User: The target is the thiamine import ATP-binding protein ThiQ from Saccharicrinis fermentans.

Target sequence: MIECNNISLCFDKQEVFKDFNLKIERGESVCISGESGKGKSTLLKVLQGFELVNKGKVMVDGCELNEKNVAQIRKKITWIPQNVNLPVKNSKALLELLELEDQQEKVFSFFKQLGVETENFYKNFDEVSGGQKQRMVIAICLCLDREILFLDEQALRWMNILLPC

Starting minibinder: MKLSEAFYLLEQQYPVLNNPKVLKAMMIISLEKIKKGELEFPKSNRSPEQLVANKKMIKGAIAEDPEIVELYKQLAEALKEVYGFEEDEQ

Modelled complex:
Amino acid sequence: MIECNNISLCFDKQEVFKDFNLKIERGESVCISGESGKGKSTLLKVLQGFELVNKGKVMVDGCELNEKNVAQIRKKITWIPQNVNLPVKNSKALLELLELEDQQEKVFSFFKQLGVETENFYKNFDEVSGGQKQRMVIAICLCLDREILFLDEQALRWMNILLPC
Amino acid sequence: MKLSEAFYLLEQQYPVLNNPKVLKAMMIISLEKIKKGELEFPKSNRSPEQLVANKKMIKGAIAEDPEIVELYKQLAEALKEVYGFEEDEQ
Repeated sequence: MIECNNISLCFDKQEVFKDFNLKIERGESVCISGESGKGKSTLLKVLQGFELVNKGKVMVDGCELNEKNVAQIRKKITWIPQNVNLPVKNSKALLELLELEDQQEKVFSFFKQLGVETENFYKNFDEVSGGQKQRMVIAICLCLDREILFLDEQALRWMNILLPC
Repeated sequence: MKLSEAFYLLEQQYPVLNNPKVLKAMMIISLEKIKKGELEFPKSNRSPEQLVANKKMIKGAIAEDPEIVELYKQLAEALKEVYGFEEDEQ
């Protein structure tokens, strides 16, 4: 369960949140829609402690997000931003870095479901579109045993794939 | 620039699978780029109070992993040496 309790956040003169409230129950899938994506990406950062609110509280599974528990809270979350920046050159190297080599066939199955050719598993990320790169990372992350998955921009089309798991 | 602001800006660029192996790899790449002067550090839109609070959050996030703590120390030294950034007062 994720909660925002009266959060307010301002960057210089720009007010991003004012007394904003949100509650996401365990097992829910939430699509946050709206014009201008700036507030949506900021919300995902706030929920993980990469951006700090000026007022209010963030709760994850009944625990207030703060310096004492942020490491434990982040371990529950896989965040896949719209523009994925990774320290490896391809999906094979990412799978190796995550120590998920034994799940390669499952990754290929997710590639097919997401409309990605299995040959792209070996291609450098620079050789594929940004959208294909994100889908490849999603496929790998579906093999992680994480309680919470945050997807930026792709949530509208791929949210149903995440829910059954 | 103060180191707290520099680390806030760096953290905004890290991959966010929230995996320590991915984070370590990203920090090593960042360190190499910093040593070559290849990263840009534009002024953030956060107050000094928020940057200090973020420093506490970073400290909490990395406390369990000595290798990540060491990488942050190496990043701090490289930022001071190459970019002339300053330690925060606390």

Model: Every structure and effect here is predicted, and none rests on binding measurements.

User: Does the binder variant with p.Pro15Ala, p.Asn45Ser and p.Asn54Gln show enhanced predicted affinity over the starting template?

Model: Yes, enhanced, so it becomes the template. Pro15 had no stable contact, whereas Ala15 rests against target Phe50 and forms a backbone hydrogen bond with target Trp79, plausibly using the amide hydrogen proline lacks. Gln54 bonds to the target's Gly49 backbone, while position 45 loses its pairing with target Asp12. No substitution can take sole credit.

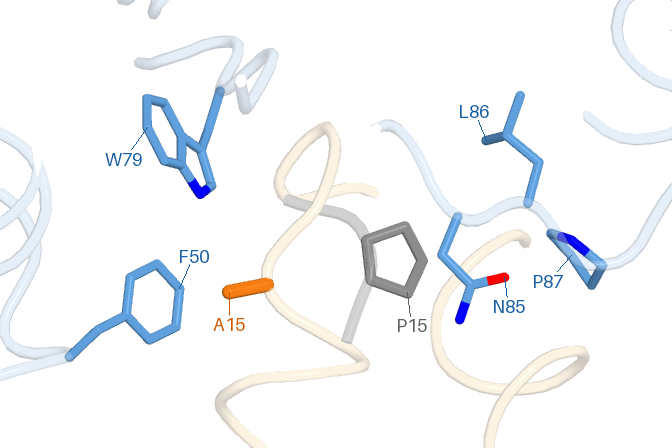
p.Pro15Ala near target Phe50 and Trp79, with the old side chain gray, the new orange and target residues blue. Each close-up shows one of several predicted models, with close polar atoms joined by dashes; the text follows the consensus of the predictions, so the two can differ.

User: Do p.Glu11Tyr, p.Gln12Glu, p.Leu17Ser and p.Lys21Glu impair modelled binding?

Model: Yes, severely, and no reliable bound structure emerges. The substitutions remove side chains that met target Arg74, Lys45, Cys141 and Glu99, respectively, but which loss matters most is unclear.

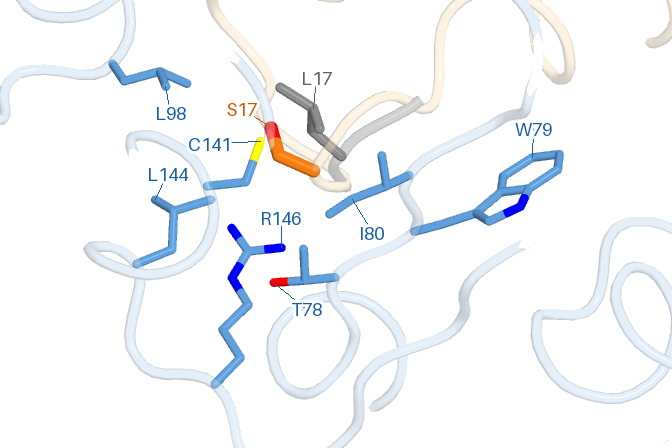
p.Leu17Ser near target Trp79, Cys141 and Arg146.

User: Are p.Val16Ala, p.Asn19His and p.Ser45Asp expected to strengthen binding?

Model: No, they are probably neutral, and the template stays. Ala16 and His19 preserve contacts with target Pro81 and Leu98. Asp45 regains the backbone pairing with target Asp12 and adds a salt bridge to target Lys38, without net benefit.

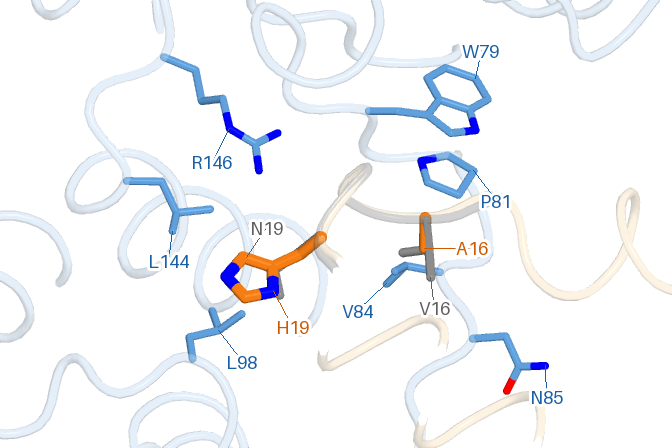
p.Val16Ala and p.Asn19His near target Pro81 and Leu98.

User: How does the variant with p.Leu17Tyr, p.Asn19Lys, p.Ile29Met and p.Gln54Met rank in predicted binding?

Model: Far below the template. Tyr17 reaches target Leu94 and Leu98 but gives up the backbone pairing with target Trp79, perhaps because its ring fits poorly. Met54 loses the hydrogen bond to target Gly49.

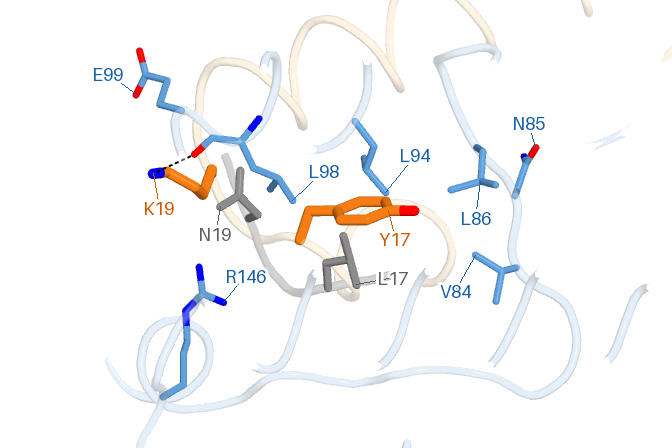
p.Leu17Tyr and p.Asn19Lys near target Leu94 and Leu98.

User: Do p.Asn19Asp, p.Ala53Arg, p.Met57Trp and p.Leu75Gln enhance computed affinity?

Model: Yes, and this variant becomes the template. Asp19 adds a salt bridge to target Arg146, and Arg53 reaches the target's Val53 backbone. Trp57 keeps methionine's contacts and spreads onto target Leu65 and Glu67, suggesting that this patch suits a broad ring. Gln75 has no lasting contact, and the individual contributions are unresolved.

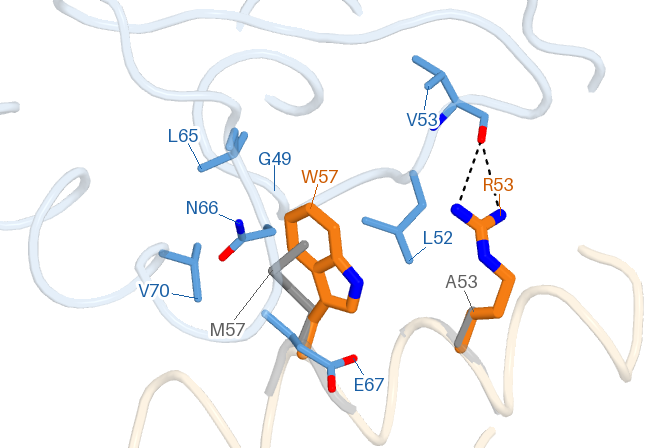
p.Met57Trp and p.Ala53Arg near target Leu52, Val53, Leu65 and Val70.

User: Is predicted binding impaired by p.Glu11Lys, p.Leu17Arg and p.Arg46Ser?

Model: Yes, greatly, and the binder shifts position. Lys11 and Ser46 lose the salt bridges to target Arg74 and Glu51. Arg17 no longer meets target Cys141, plausibly because a charge is unwelcome where leucine sat.

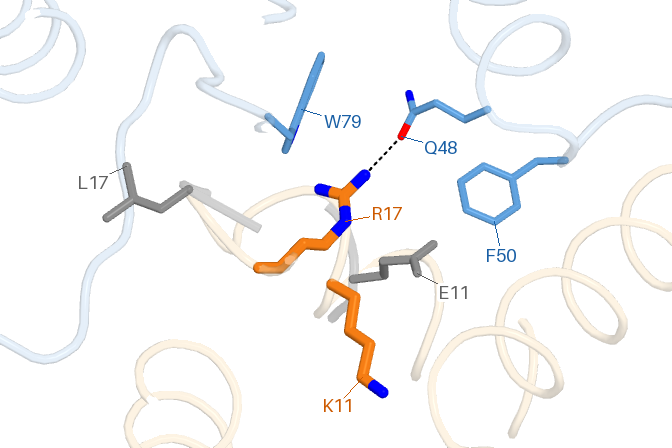
p.Leu17Arg and p.Glu11Lys near target Gln48, Phe50 and Trp79, with the old binder overlaid on the new pose.

User: Should we expect p.Leu17Val, p.Asp19Leu, p.Arg46Gln and p.Glu64Gln to strengthen binding?

Model: No, they probably weaken it. Val17 only grazes target Trp79. Leu19 and Gln46 remain in contact but, being uncharged, forfeit the salt bridges to target Arg146 and Glu51.

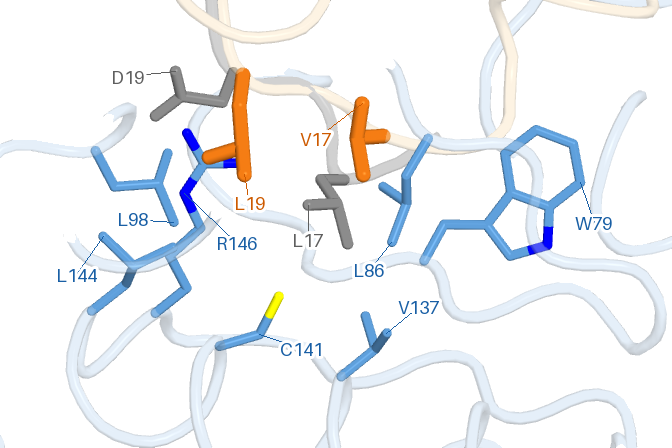
p.Leu17Val and p.Asp19Leu near target Trp79, Leu144 and Arg146.

User: Where do p.Ala15Gly, p.Leu17Val and p.Gln50Glu place the binder in predicted affinity?

Model: Far below the template. Val17 keeps leucine's contacts this time, but Gly15 largely lets go of target Phe50 and Trp79, possibly through a missing methyl and a looser loop. Glu50 gains a hydrogen bond to target Asn54, while binder Ser45 loses its hold.

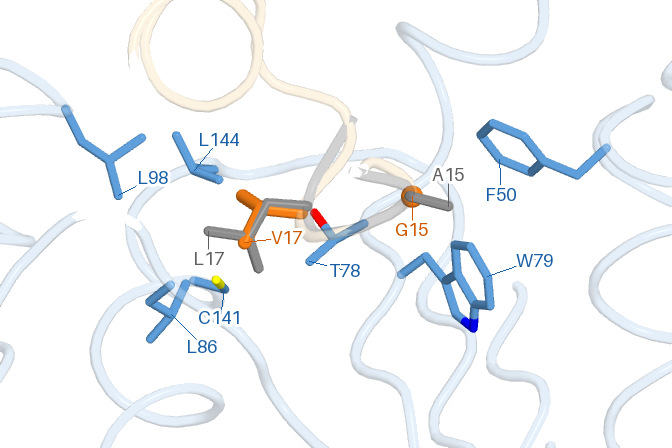
p.Leu17Val and p.Ala15Gly near target Phe50, Trp79 and Cys141.

User: Does the variant with p.Ala15Tyr, p.Val16Leu and p.Gly60Arg show enhanced modelled affinity?

Model: No, diminished. Tyr15 still meets target Phe50 but loses the bond to target Trp79. Leu16 reaches target Asn85 and Leu86 as binder Met26 loses them, suggesting competition for space. Arg60 adds contact with target Glu67.

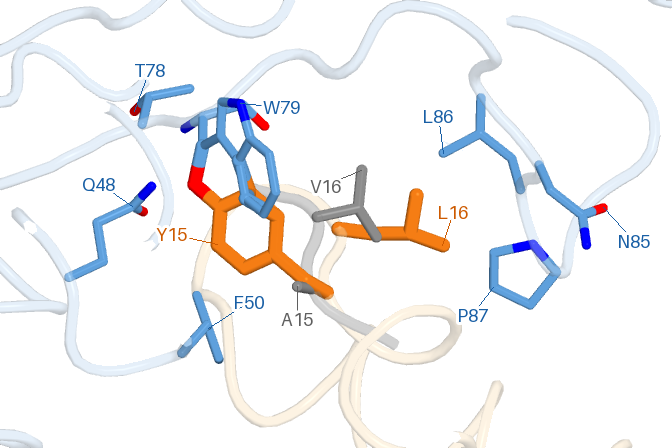
p.Val16Leu and p.Ala15Tyr near target Phe50, Trp79, Asn85 and Leu86.

User: Do p.Asp19Lys, p.Ala25Ile and p.Ile29Val impair computed binding?

Model: Yes, sharply. Lys19 trades the salt bridge with target Arg146 for one with target Glu99. Ile25 adds contact with target Leu97, but the shorter Val29 and unchanged binder Val22 slip from target Pro87, which may loosen this helix's grip.

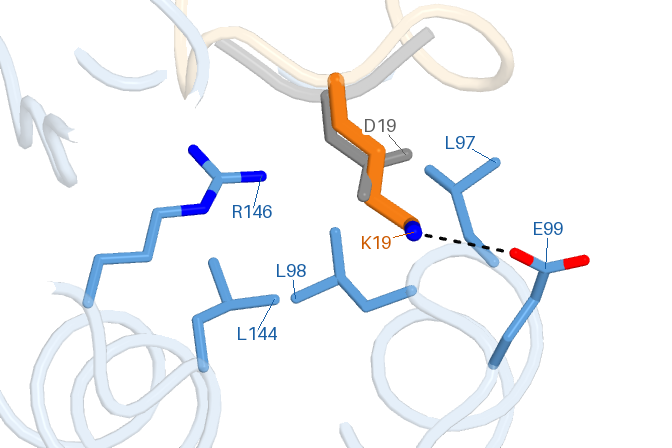
p.Asp19Lys near target Glu99 and Arg146.

User: Are p.Val16Phe, p.Arg46Lys, p.Arg53Lys and p.Ala78Glu predicted to strengthen binding?

Model: No, they probably weaken it. Phe16, like leucine, takes over binder Met26's contacts with target Asn85 and Leu86. Lys46 and Lys53 preserve the charges but lose arginine's hydrogen bonds to the target backbone at Leu52 and Val53.

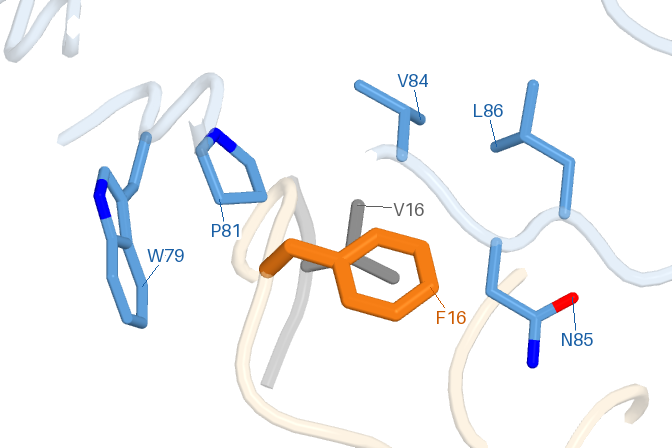
p.Val16Phe near target Pro81, Asn85 and Leu86.

User: How should the variant with p.Lys21Arg, p.Gln50Glu and p.Ala61Glu rank in modelled binding?

Model: Far below the template, although Arg21 and Glu61 gain salt bridges to target Glu99 and Arg74. Binder Gln12 and Ala15 lose hydrogen bonds to target Phe50 and Trp79, which may outweigh those gains.

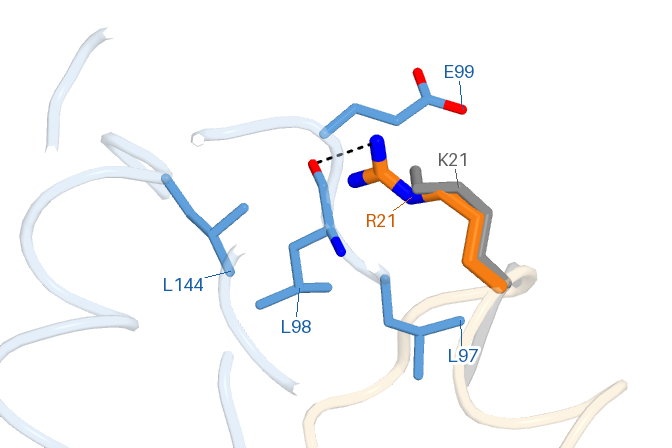
p.Lys21Arg near target Leu98 and Glu99.

User: Is predicted affinity enhanced by p.Asn18Ser, p.Ser45Asp and p.Trp57Phe?

Model: No, diminished. Phe57 touches the same residues as tryptophan, but the shorter Ser18 misses the target's Ile77 backbone. Asp45 pairs with target Lys38 yet sits near the like charge of target Asp12. It was tolerated earlier, so it may not be the cause.

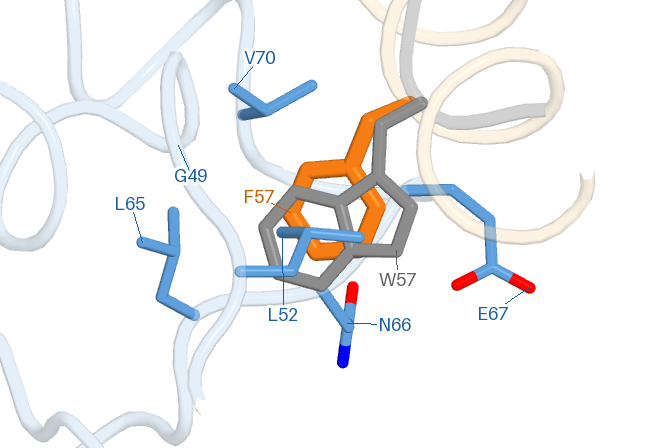
p.Trp57Phe near target Leu52, Leu65 and Val70.

User: Do p.Glu11Asp, p.Ala15Tyr, p.Val22Tyr and p.Glu64Trp impair predicted binding?

Model: Yes, badly. Asp11 keeps the charge but loses the salt bridge to target Arg74, probably for lack of reach. Tyr15 again drops the bond to target Trp79. Tyr22's new contacts with target Asn85, Leu86 and Leu94 do not rescue the variant.

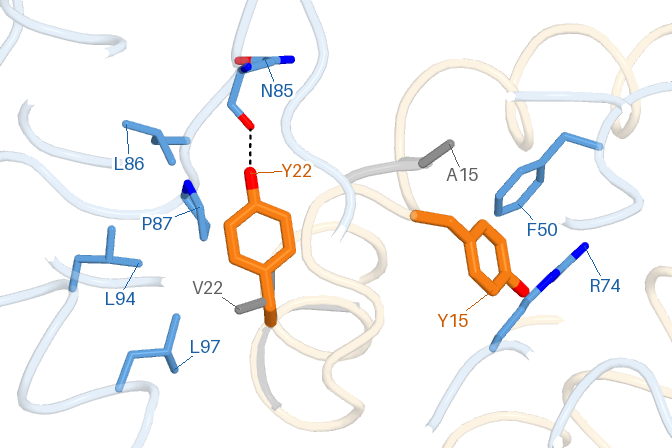
p.Val22Tyr and p.Ala15Tyr near target Phe50, Asn85 and Pro87.

User: Are p.Leu17Asp, p.Arg46Lys, p.Gln50Ser and p.Glu64Gln expected to strengthen binding?

Model: No, they probably weaken it greatly. Asp17 forms a salt bridge with target Arg146 but abandons target Trp79 and Cys141. Binder Ala15 and Asn18 also lose hydrogen bonds, suggesting that the charge unseats the loop.

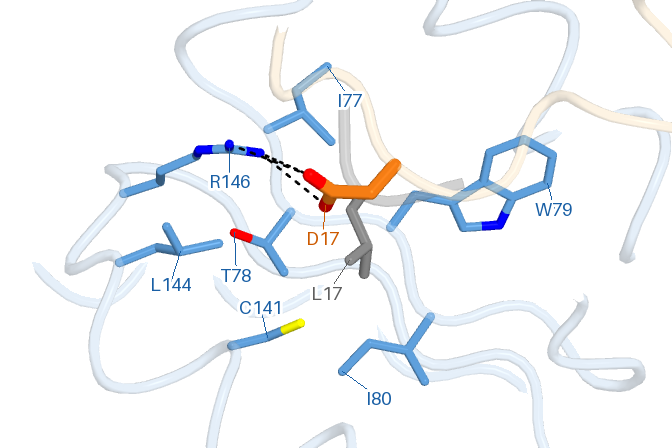
p.Leu17Asp near target Trp79, Cys141 and Arg146.

User: How does the variant with p.Lys21Arg, p.Ile29Leu, p.Lys56Arg and p.Glu64Arg rank in computed binding?

Model: Level with the template, which stays. Arg21 again bridges to target Glu99, Leu29 keeps contact with target Pro87, and the other arginines hardly engage. Arg21 alone therefore seems unlikely to explain the earlier drop.

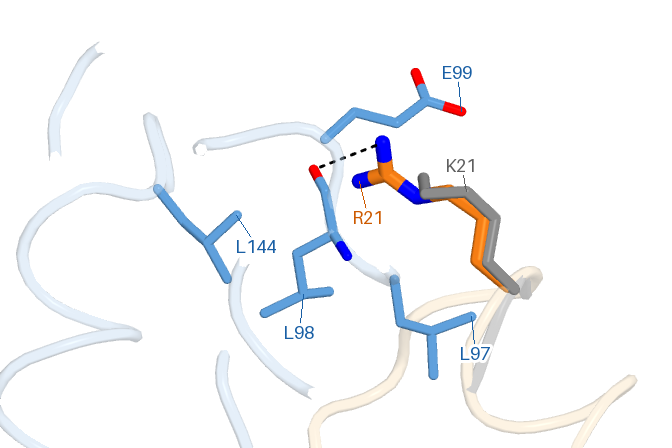
p.Lys21Arg beside target Leu97, Leu98 and Glu99.

User: Do p.Leu17Val, p.Lys21Phe, p.Ile29Trp and p.Ala61Ile enhance predicted affinity?

Model: No, it is much diminished. Val17 retains leucine's contacts, and Trp29 and Ile61 add some. However, Phe21 loses target Leu98, binder Val22 leaves target Pro87, and binder Ala15 loses its bond to target Trp79. The added bulk may disturb the fit.

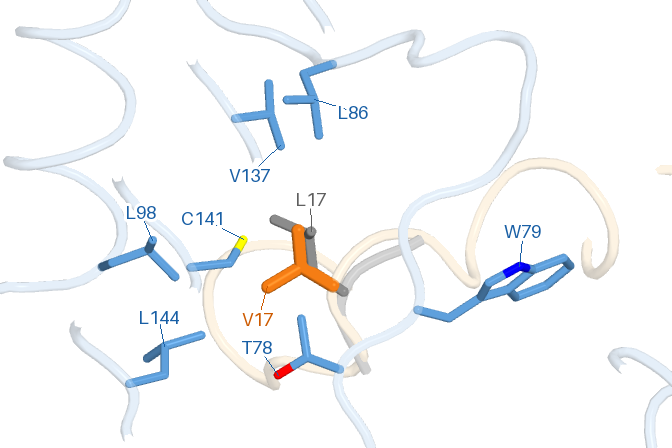
p.Leu17Val near target Trp79 and Cys141.

User: Which design is best overall, and what does this target want?

Model: The best predicted binder, with a confidently modelled interface, carries p.Pro15Ala, p.Asn19Asp, p.Asn45Ser, p.Ala53Arg, p.Asn54Gln, p.Met57Trp and p.Leu75Gln.

Final sequence: MKLSEAFYLLEQQYAVLNDPKVLKAMMIISLEKIKKGELEFPKSSRSPEQLVRQKKWIKGAIAEDPEIVELYKQQAEALKEVYGFEEDEQ

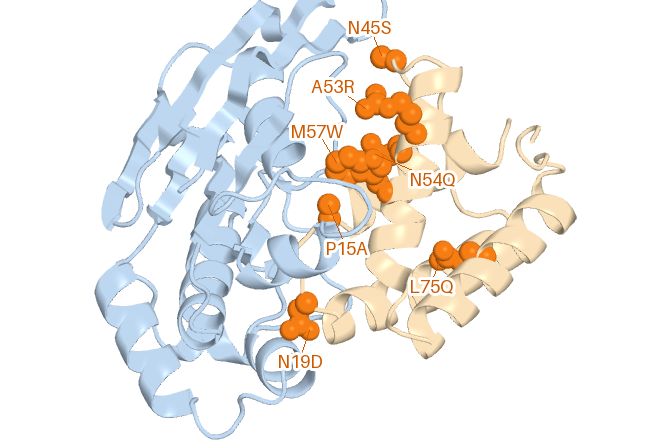
The final complex, with the target pale blue, the binder pale orange and side chains that differ from the start as orange spheres.

Since substitutions always come in groups, single-position preferences are inferences. The predictions favor a binder loop whose backbone bonds to target Trp79, with small Ala15, modestly sized residue 16, hydrophobic Leu17 against target Cys141, and Asn18 bonding to target Gln48 and Ile77. Every variant replacing Leu17 fares worse.

Around that loop, they favor binder Glu11, Asp19 and Arg46 opposite target Arg74, Arg146 and Glu51, respectively. Binder Tyr8, Gln12, Arg53 and Gln54 supply hydrogen bonds. Nonpolar binder residues 22, 25, 26 and 29 cover target Pro87, and Trp57 covers target Leu52 and Val70.

They disfavor glycine or tyrosine at binder position 15, bulk at 16, charge at 17, and shortened or reversed salt-bridge partners. Extra contacts elsewhere do not appear to compensate for loosening the loop from target Trp79.